The target is a SiaC family regulatory phosphoprotein domain-containing protein from Bacteroidota.

Target sequence: MNSLKIESTAVTPEINFDIDNNTLSFLKVSKPENAIDFYRPLFDFIDKFEQNKVKPKQVDHITIEFKFDYFNTSSAKIIHQLLTRFKKISEIGIKIDINWYYFDDDEDMLEDGQMISEAQGMHFNYVELK

Starting binder sequence: EEEEGMNGVEVEDGGTKYDYAMLLFIVKKQIKALVAESNGEDSVDVLMEKLKDHFSPEDVEKFRPRFERLAREVLKEYKQ

The predicted pose of the binder on its target:
Amino acid sequence: MNSLKIESTAVTPEINFDIDNNTLSFLKVSKPENAIDFYRPLFDFIDKFEQNKVKPKQVDHITIEFKFDYFNTSSAKIIHQLLTRFKKISEIGIKIDINWYYFDDDEDMLEDGQMISEAQGMHFNYVELK
Amino acid sequence: EEEEGMNGVEVEDGGTKYDYAMLLFIVKKQIKALVAESNGEDSVDVLMEKLKDHFSPEDVEKFRPRFERLAREVLKEYKQ
């Protein structure tokens, strides 16, 4: 299967799912008009990744990189659904590393990561950007 | 006495259910956005009415005491 790449717009993030490194990354801004429609290709890709890589046990580690500059509440709901999906995947024995990036002057982004981590019961690594 | 035990509370978003901790996070995030848009000038009551554009009016009224507490917290942090 090929990697997923979605280019950013002014209101939607860049999304990369690199299947050579099993790394999912989000960059820039997420405030789509319809978050469900925008993120649907990613969830469809994750379905295929689970069938083609996870279930055949061809992957033992997944990394998720959250490098948002900003995300709105509809995107926050999608992030919750995404992490719930990966938490279930981890229960088959796959290690999930979550890196949450925040600029040192963006206390709200750091707090957002902390609140999501607590609500999901998942450990985040926090990475400060200068 | 916390409403945290209200598992299965639904958010108006395609029927997806959230636990109470996630609901409070989503609401706080929306209140922060509303406070920034008004430069901290909207009152708690105005913020509650604006929340009804993003959450069901029934849920806003059901959880109003707790959401008002979030709004006061956000306003305090914004004005620091």
């Amino acid at each position: 299967m090929n990697s997923l790449k979605i280019e950013s717009t002014a209101v939607t993030p860049e999304i990369n799912f690199d299947i050579d490194n099993n790394t999912l990354s989000f960059l820039k801004v997420s405030k789509p008009e319809n978050a469900i429609d925008f993120y649907r290709p990613l969830f469809d890709f994750i379905d295929k990744f689970e069938q083609n890589k996870v279930k055949p046990k061809q992957v033992d580690h997944i990394t998720i990189e959250f490098k948002f500059d900003y995300f709105n509440t509809s995107s926050a709901k999608i992030i919750h659904q995404l992490l719930t999906r990966f938490k279930k995947i981890s229960e088959i024995g796959i290690k999930i590393d979550i890196n949450w990036y925040y600029f040192d002057d963006d206390e709200d982004m750091l707090e957002d990561g902390q609140m999501i981590s607590e609500a999901q019961g998942m450990h985040f690594n926090y990475v400060e950007l200068k | 006495e916390e409403e945290e035990g209200m598992n299965g509370v639904e958010v108006e978003d395609g029927g997806t259910k959230y636990d109470y901790a996630m609901l409070l996070f989503i609401v706080k995030k929306q209140i922060k956005a509303l406070v920034a848009e008004s430069n901290g000038e909207d009152s708690v009551d105005v913020l509650m009415e604006k929340l009804k554009d993003h959450f069901s009016p029934e849920d806003v009224e059901k959880f109003r005491p707790r959401f008002e507490r979030l709004a006061r917290e956000v306003l305090k942090e914004y004005k620091q």

All structures and effects on binding here are computed, not measured, and reflect how a structure prediction model judges the interface.

Q: With the starting binder as the template, what does T16→Y/M22→H do?

A: The modelled interface deteriorates. In the template, T16 on strand 2 hydrogen-bonds to target Q81, and M22 on helix 2 rests against target H80 and A119. The candidate cannot be placed reliably, and either mutation could be responsible.

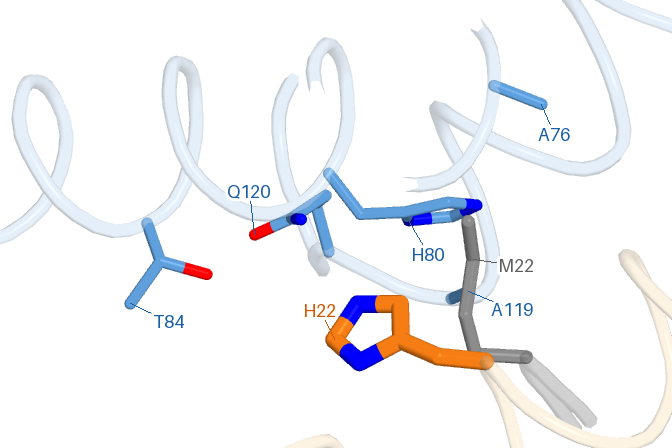
M22→H near target H80 and A119, with the old side chain gray, the new one orange and target residues blue. These views use one predicted model apiece and draw its polar contacts as dashes; the discussion ignores those that don't recur across predictions.

Q: How does K32→N, on helix 2, fare?

A: It underperforms in silico. Binder K32 forms salt bridges with target D108 and E111, whereas the asparagine candidate has no dependable binding mode. A short, neutral side chain is probably a poor partner for this acidic patch.

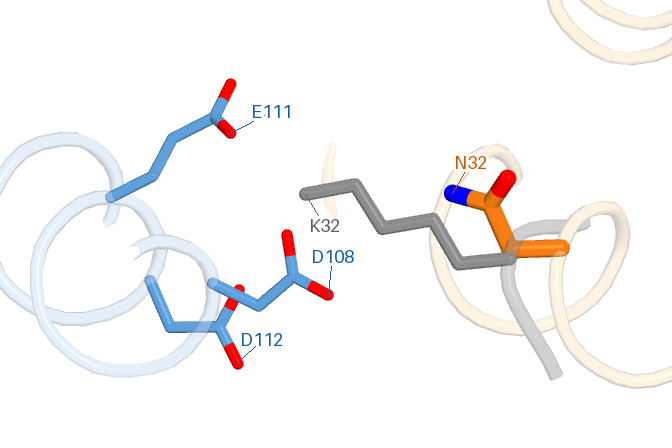
K32→N with target D108, E111 and D112.

Q: What follows from E77→K, on helix 4?

A: The modelled interface improves. Binder E77 sits near the like-charged target E111; the lysine instead forms a salt bridge with target E107, and binder K32 gains one with target D112. Trading repulsion for attraction is the likely benefit. This candidate becomes the template.

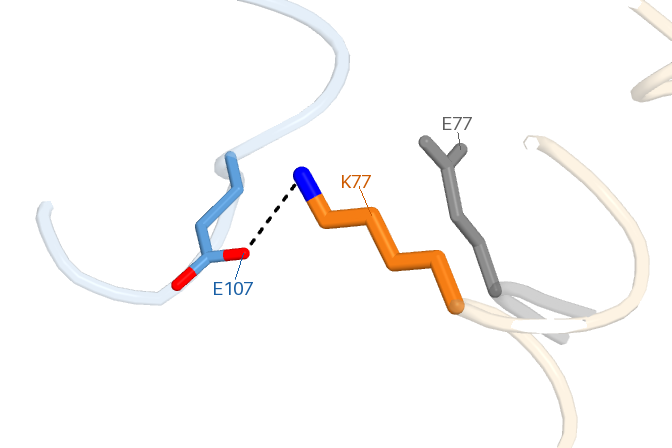
E77→K with target E107.

Q: How does F25→I/I26→K, on helix 2, compare with the template?

A: By the model, it is far less likely to bind. Binder F25 nestles among target F71, A76, D112, M115 and I116, while I26 meets target A76 and K77. The candidate finds no convincing placement. Losing the ring and putting a positive charge beside the target's K77 may both contribute.

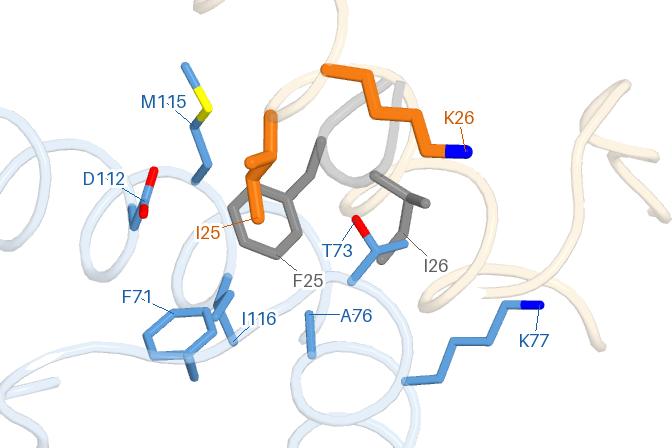
F25→I/I26→K with target F71, A76, K77, M115 and I116.

Q: What about D13→K/K28→R/K32→E, spanning strand 1 and helix 2?

A: The modelled interface deteriorates sharply, leaving the binder's position uncertain. In the template, D13 only grazes target K77, K28 pairs with target E111, and K32 with target D108, E111 and D112. Glutamate at 32 would plausibly be repelled there, although its effect is not isolated.

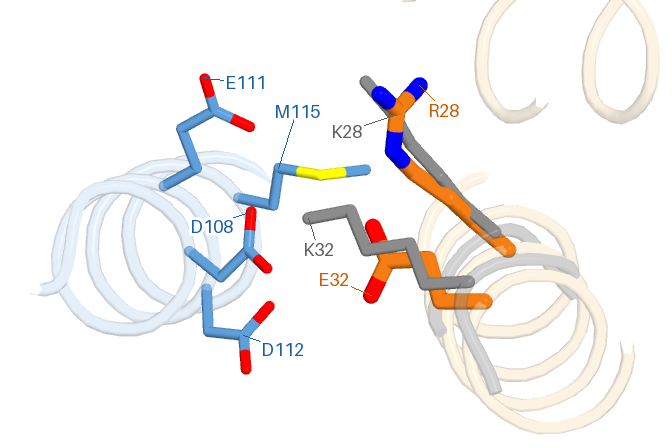
K28→R/K32→E with target D108, E111, D112 and M115.

Q: What happens with F25→N/K77→N in the binder?

A: The candidate underperforms badly in silico and has no trustworthy docked arrangement. It gives up both the ring lying against target M115 and I116 and the charge paired with target E107. Small, neutral asparagine seems unable to fill either role.

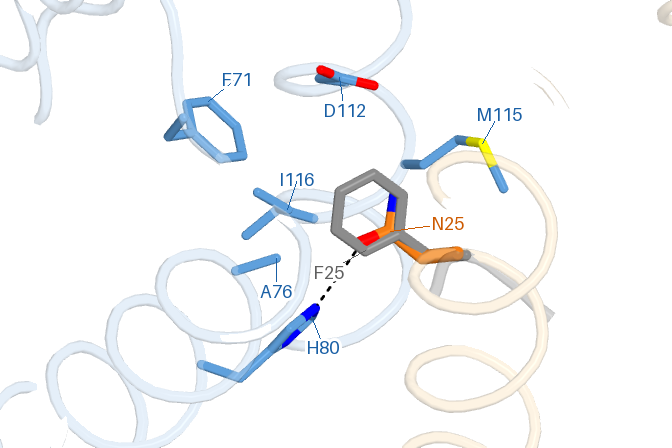
F25→N with target F71, A76, D112, M115 and I116.

Q: How does the model judge T16→L/K28→F/K29→W?

A: It rates binding as much less likely. The template's T16 hydrogen-bonds to target Q81, and its K28 pairs with target E111. Binder K29, on helix 2, bonds to the backbone of target F71 and pairs with D112. The hydrophobic replacements probably cannot sustain this polar network, and no clear binding mode emerges.

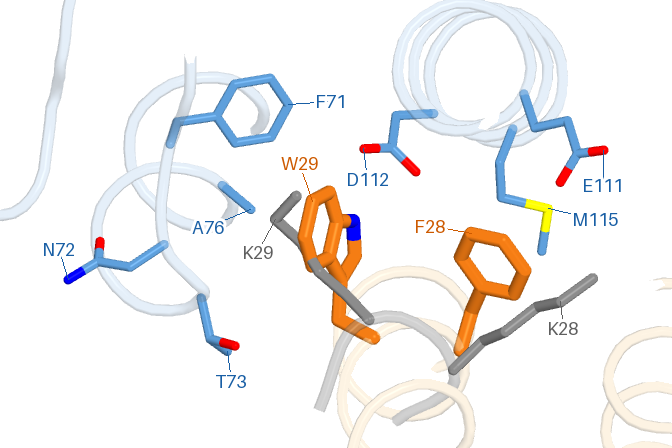
K28→F/K29→W with target F71, E111, D112 and M115.

Q: What does F25→L do by itself?

A: The modelled interface deteriorates. Leucine still meets target D112, M115 and I116 but misses F71 and A76. The binder shifts: its K32 loses salt bridges to target E111 and D112, which pair with binder K77 and K28 respectively. Leucine apparently fills this site less well than a phenyl ring.

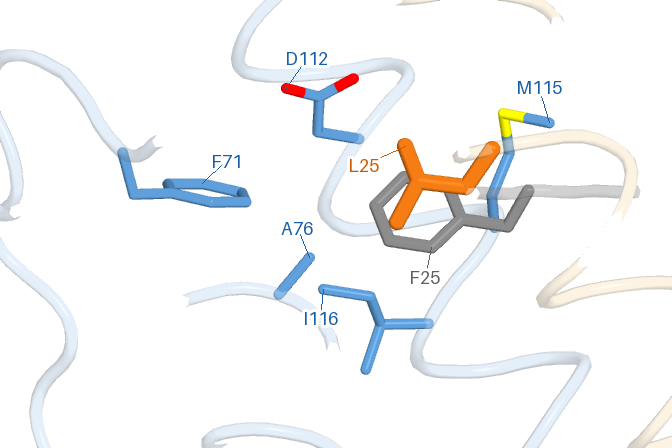
F25→L with target F71, A76, D112, M115 and I116.

Q: What is the effect of K17→R, on strand 2?

A: The candidate performs about like the template in silico and is not carried forward. Neither side chain holds a steady target contact, which may explain the tolerance. Binder K29 picks up a contact with target A76, without evident benefit.

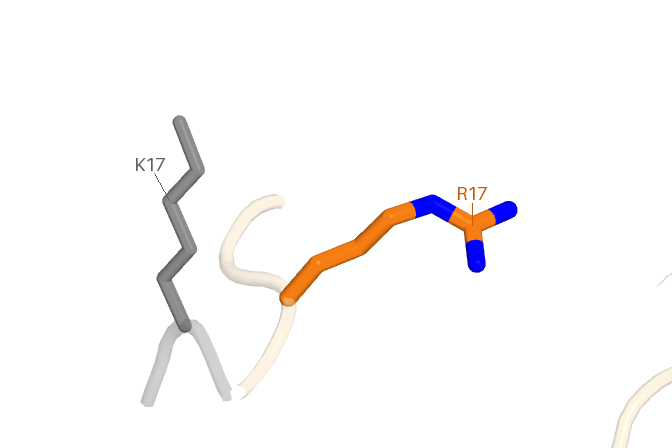
K17→R, with no target residue close enough to be drawn.

Q: Where does M22→F rank?

A: By the model, it is about as likely to bind, so the template stays. Phenylalanine keeps methionine's contacts with target H80 and A119 and adds target K77. However, the binder shifts, separating its A21, F25 and I26 from target A119, F71 and A76 respectively. The gain and losses may cancel.

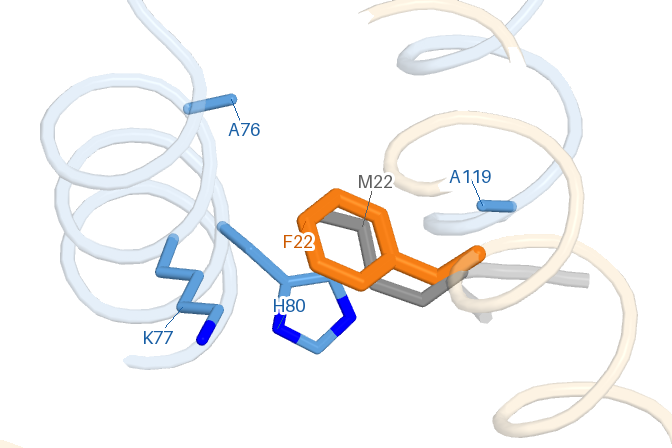
M22→F with target A76, K77, H80 and A119.

Q: How does K29→R fare?

A: It underperforms severely in silico. Binder K29 lies along target F71, N72 and T73, bonding to the F71 backbone and pairing with target D112. Arginine preserves the charge, yet the model cannot settle on a placement, suggesting that lysine's size and shape matter too.

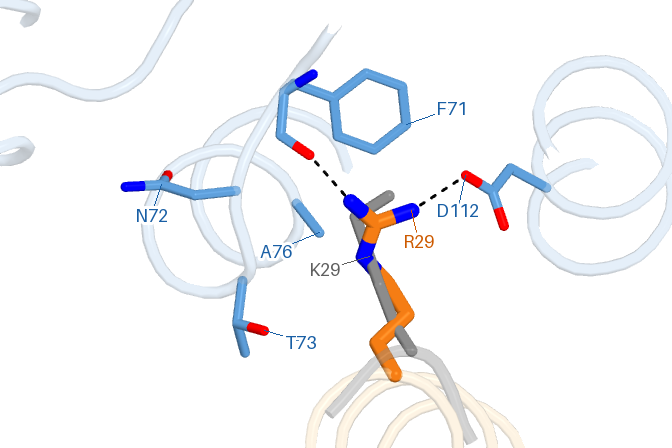
K29→R with target F71, N72, T73 and D112.

Q: What comes of F25→Y?

A: The modelled interface holds about level, and the template keeps F25. Tyrosine retains most of the ring's contacts and hydrogen-bonds to target D112, but loses target F71. Binder Y18, A21 and K28 also lose some packing, perhaps offsetting the new bond.

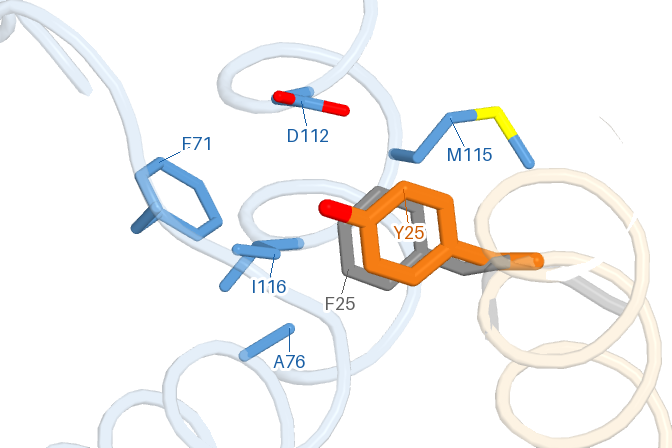
F25→Y with target F71, A76, D112, M115 and I116.

Q: How does K17→R/K32→L compare?

A: The model finds it far less likely to bind. Leucine only brushes target D108, forfeiting lysine's salt bridges to D108, E111 and D112, and binder R17 scarcely reaches target E118. The binder shifts, and its K77 loses the bridge to target E107. Since K17→R alone is neutral, K32→L is the probable cause.

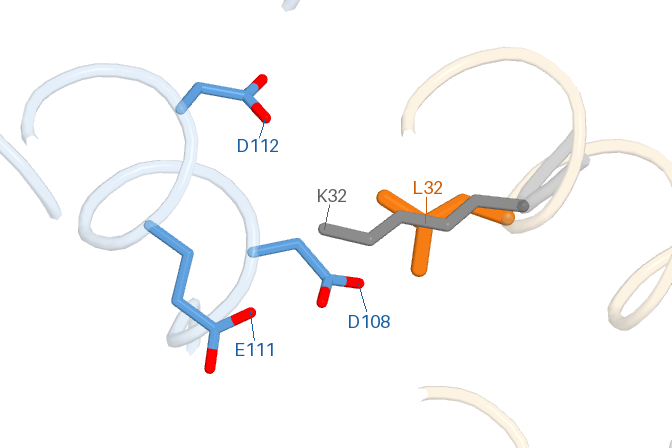
K32→L with target D108, E111 and D112.

Q: What about D19→T/L24→A/I26→L, across strand 2 and helix 2?

A: The modelled interface improves greatly, and this candidate becomes the template. Binder L26 keeps isoleucine's contacts with target A76 and K77 and adds T73. Position 19 still skims target A119, while position 24 gives up a glancing contact with target M115.

Elsewhere, binder K17 gains a backbone hydrogen bond to target H80, and M22 reaches target I116 and Q120, although F25 leaves target F71 and A76 and Y18 leaves target K77. Helix 2 may sit more snugly, but no single mutation can take the credit.

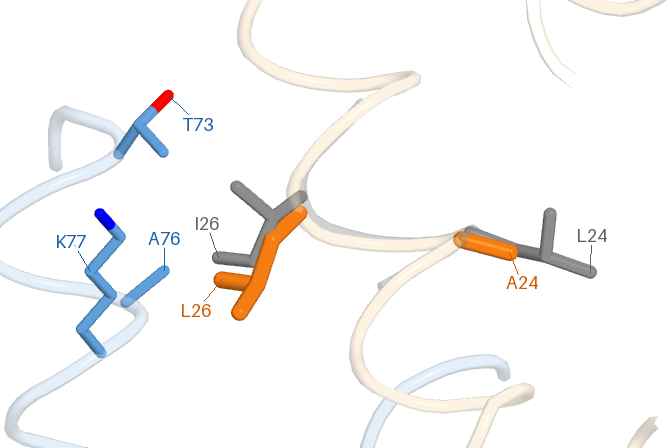
L24→A/I26→L with target T73, A76 and K77.

Q: What does M22→L do to this template?

A: The candidate underperforms by a wide margin in silico. Leucine touches target H80 and A119 but lacks methionine's reach to I116 and Q120, and binder K17 loses its backbone hydrogen bond. As phenylalanine is tolerated in the earlier template, reach may matter more here than hydrophobicity alone.

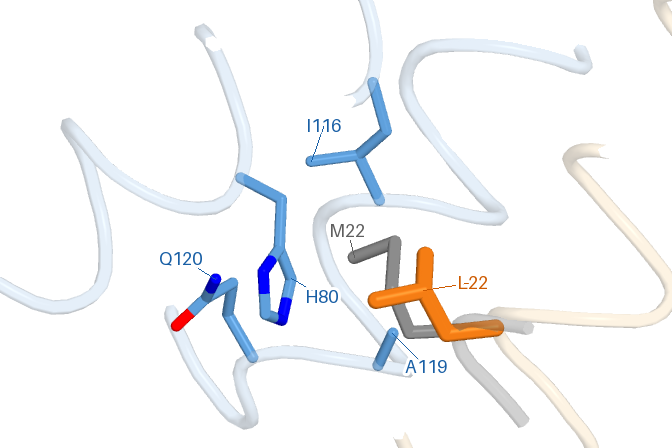
M22→L with target H80, I116, A119 and Q120.

Q: How is A21→Y, on helix 2, judged?

A: It is less likely to bind, by the model. Alanine sits against target A119, whereas tyrosine lies on target M115 and E118. Neighbouring binder M22 loses target I116 and Q120, so the added bulk may keep this part of the helix from seating closely.

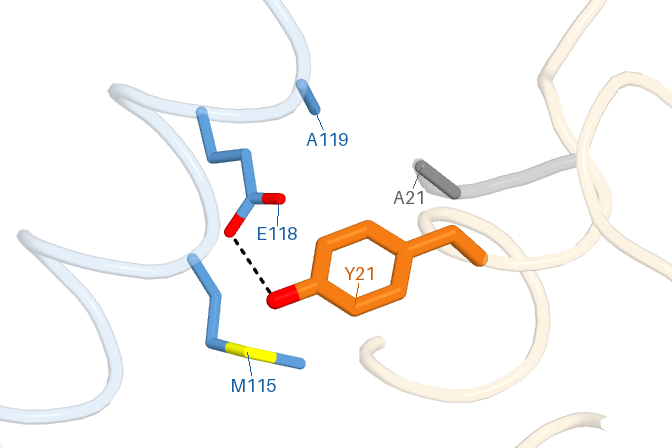
A21→Y with target M115, E118 and A119.

Q: What results from K29→R/Q30→L, on helix 2?

A: The modelled interface deteriorates greatly. Arginine keeps the bonds to target F71 and D112 but loses lysine's contacts with N72, T73 and A76. Leucine drops glutamine's hydrogen bond to target T73 and finds no steady partner. K29→R alone is damaging in the earlier template, so the cost of Q30→L is unclear.

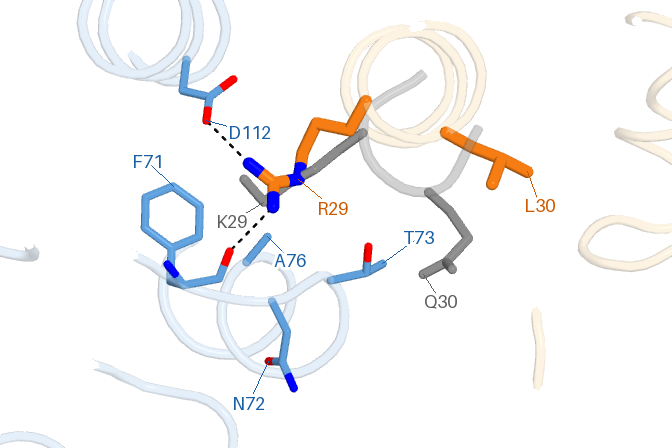
K29→R/Q30→L with target F71, N72, T73, A76 and D112.

Q: Where does F25→W/Y78→F rank?

A: It falls far below the template in silico. Tryptophan keeps target M115 and I116 but trades D112 for A76, while binder A21 and M22 lose packing. Position 78, on helix 4, has no steady target contact in either form. The larger ring may crowd the interface, though the mutations are not tested separately.

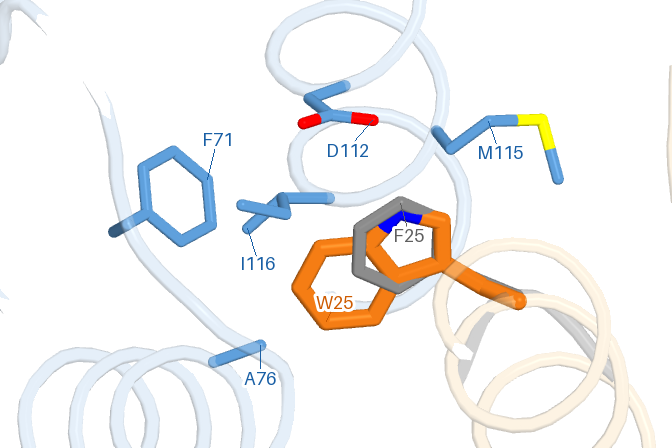
F25→W with target A76, D112, M115 and I116.

Q: What is the effect of D59→N/K79→R, on helix 4?

A: The candidate outperforms the template in silico and replaces it. Neither position holds a steady target contact before or after, so the contacts do not explain the gain.

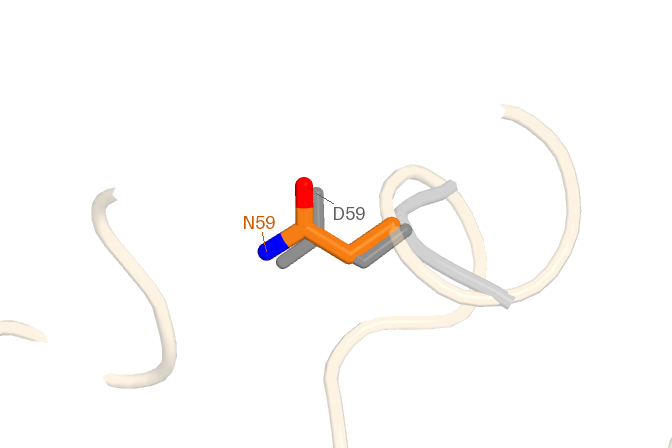
D59→N, with no target residue near enough to be drawn.

The best design overall carries D19→T/L24→A/I26→L/D59→N/E77→K/K79→R and is, by the model, far more likely to bind than the starting binder.

Its sequence: EEEEGMNGVEVEDGGTKYTYAMLAFLVKKQIKALVAESNGEDSVDVLMEKLKDHFSPENVEKFRPRFERLAREVLKKYRQ

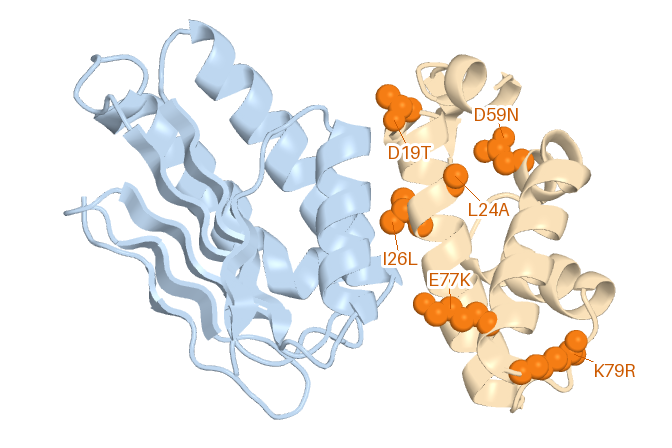
The final complex, with the target pale blue, the binder pale orange and side chains that differ from the start as orange spheres.

Against this target, the predictions favor an interface carried by binder helix 2, with a hydrophobic centre of well-matched sizes. That means a small A21 against target A119, a long M22 reaching target H80, I116 and Q120, a phenylalanine or tyrosine ring at 25 on target M115 and I116, and L26 against target T73, A76 and K77.

Around that centre, they favor lysines facing the target's acids: binder K28 with E111, K32 with D108 and E111, K77 with E107, and K29 with D112 and the F71 backbone. Hydrogen bonds from binder Q30 to target T73, and through the backbone from binder K17 and H54 to target H80 and K77, complete the modelled interface.

The predictions disfavor acidic residues facing that acidic patch, loss of the positive charge at binder position 32, arginine at 29, a bulky ring at 21, and leucine at 22 or 25.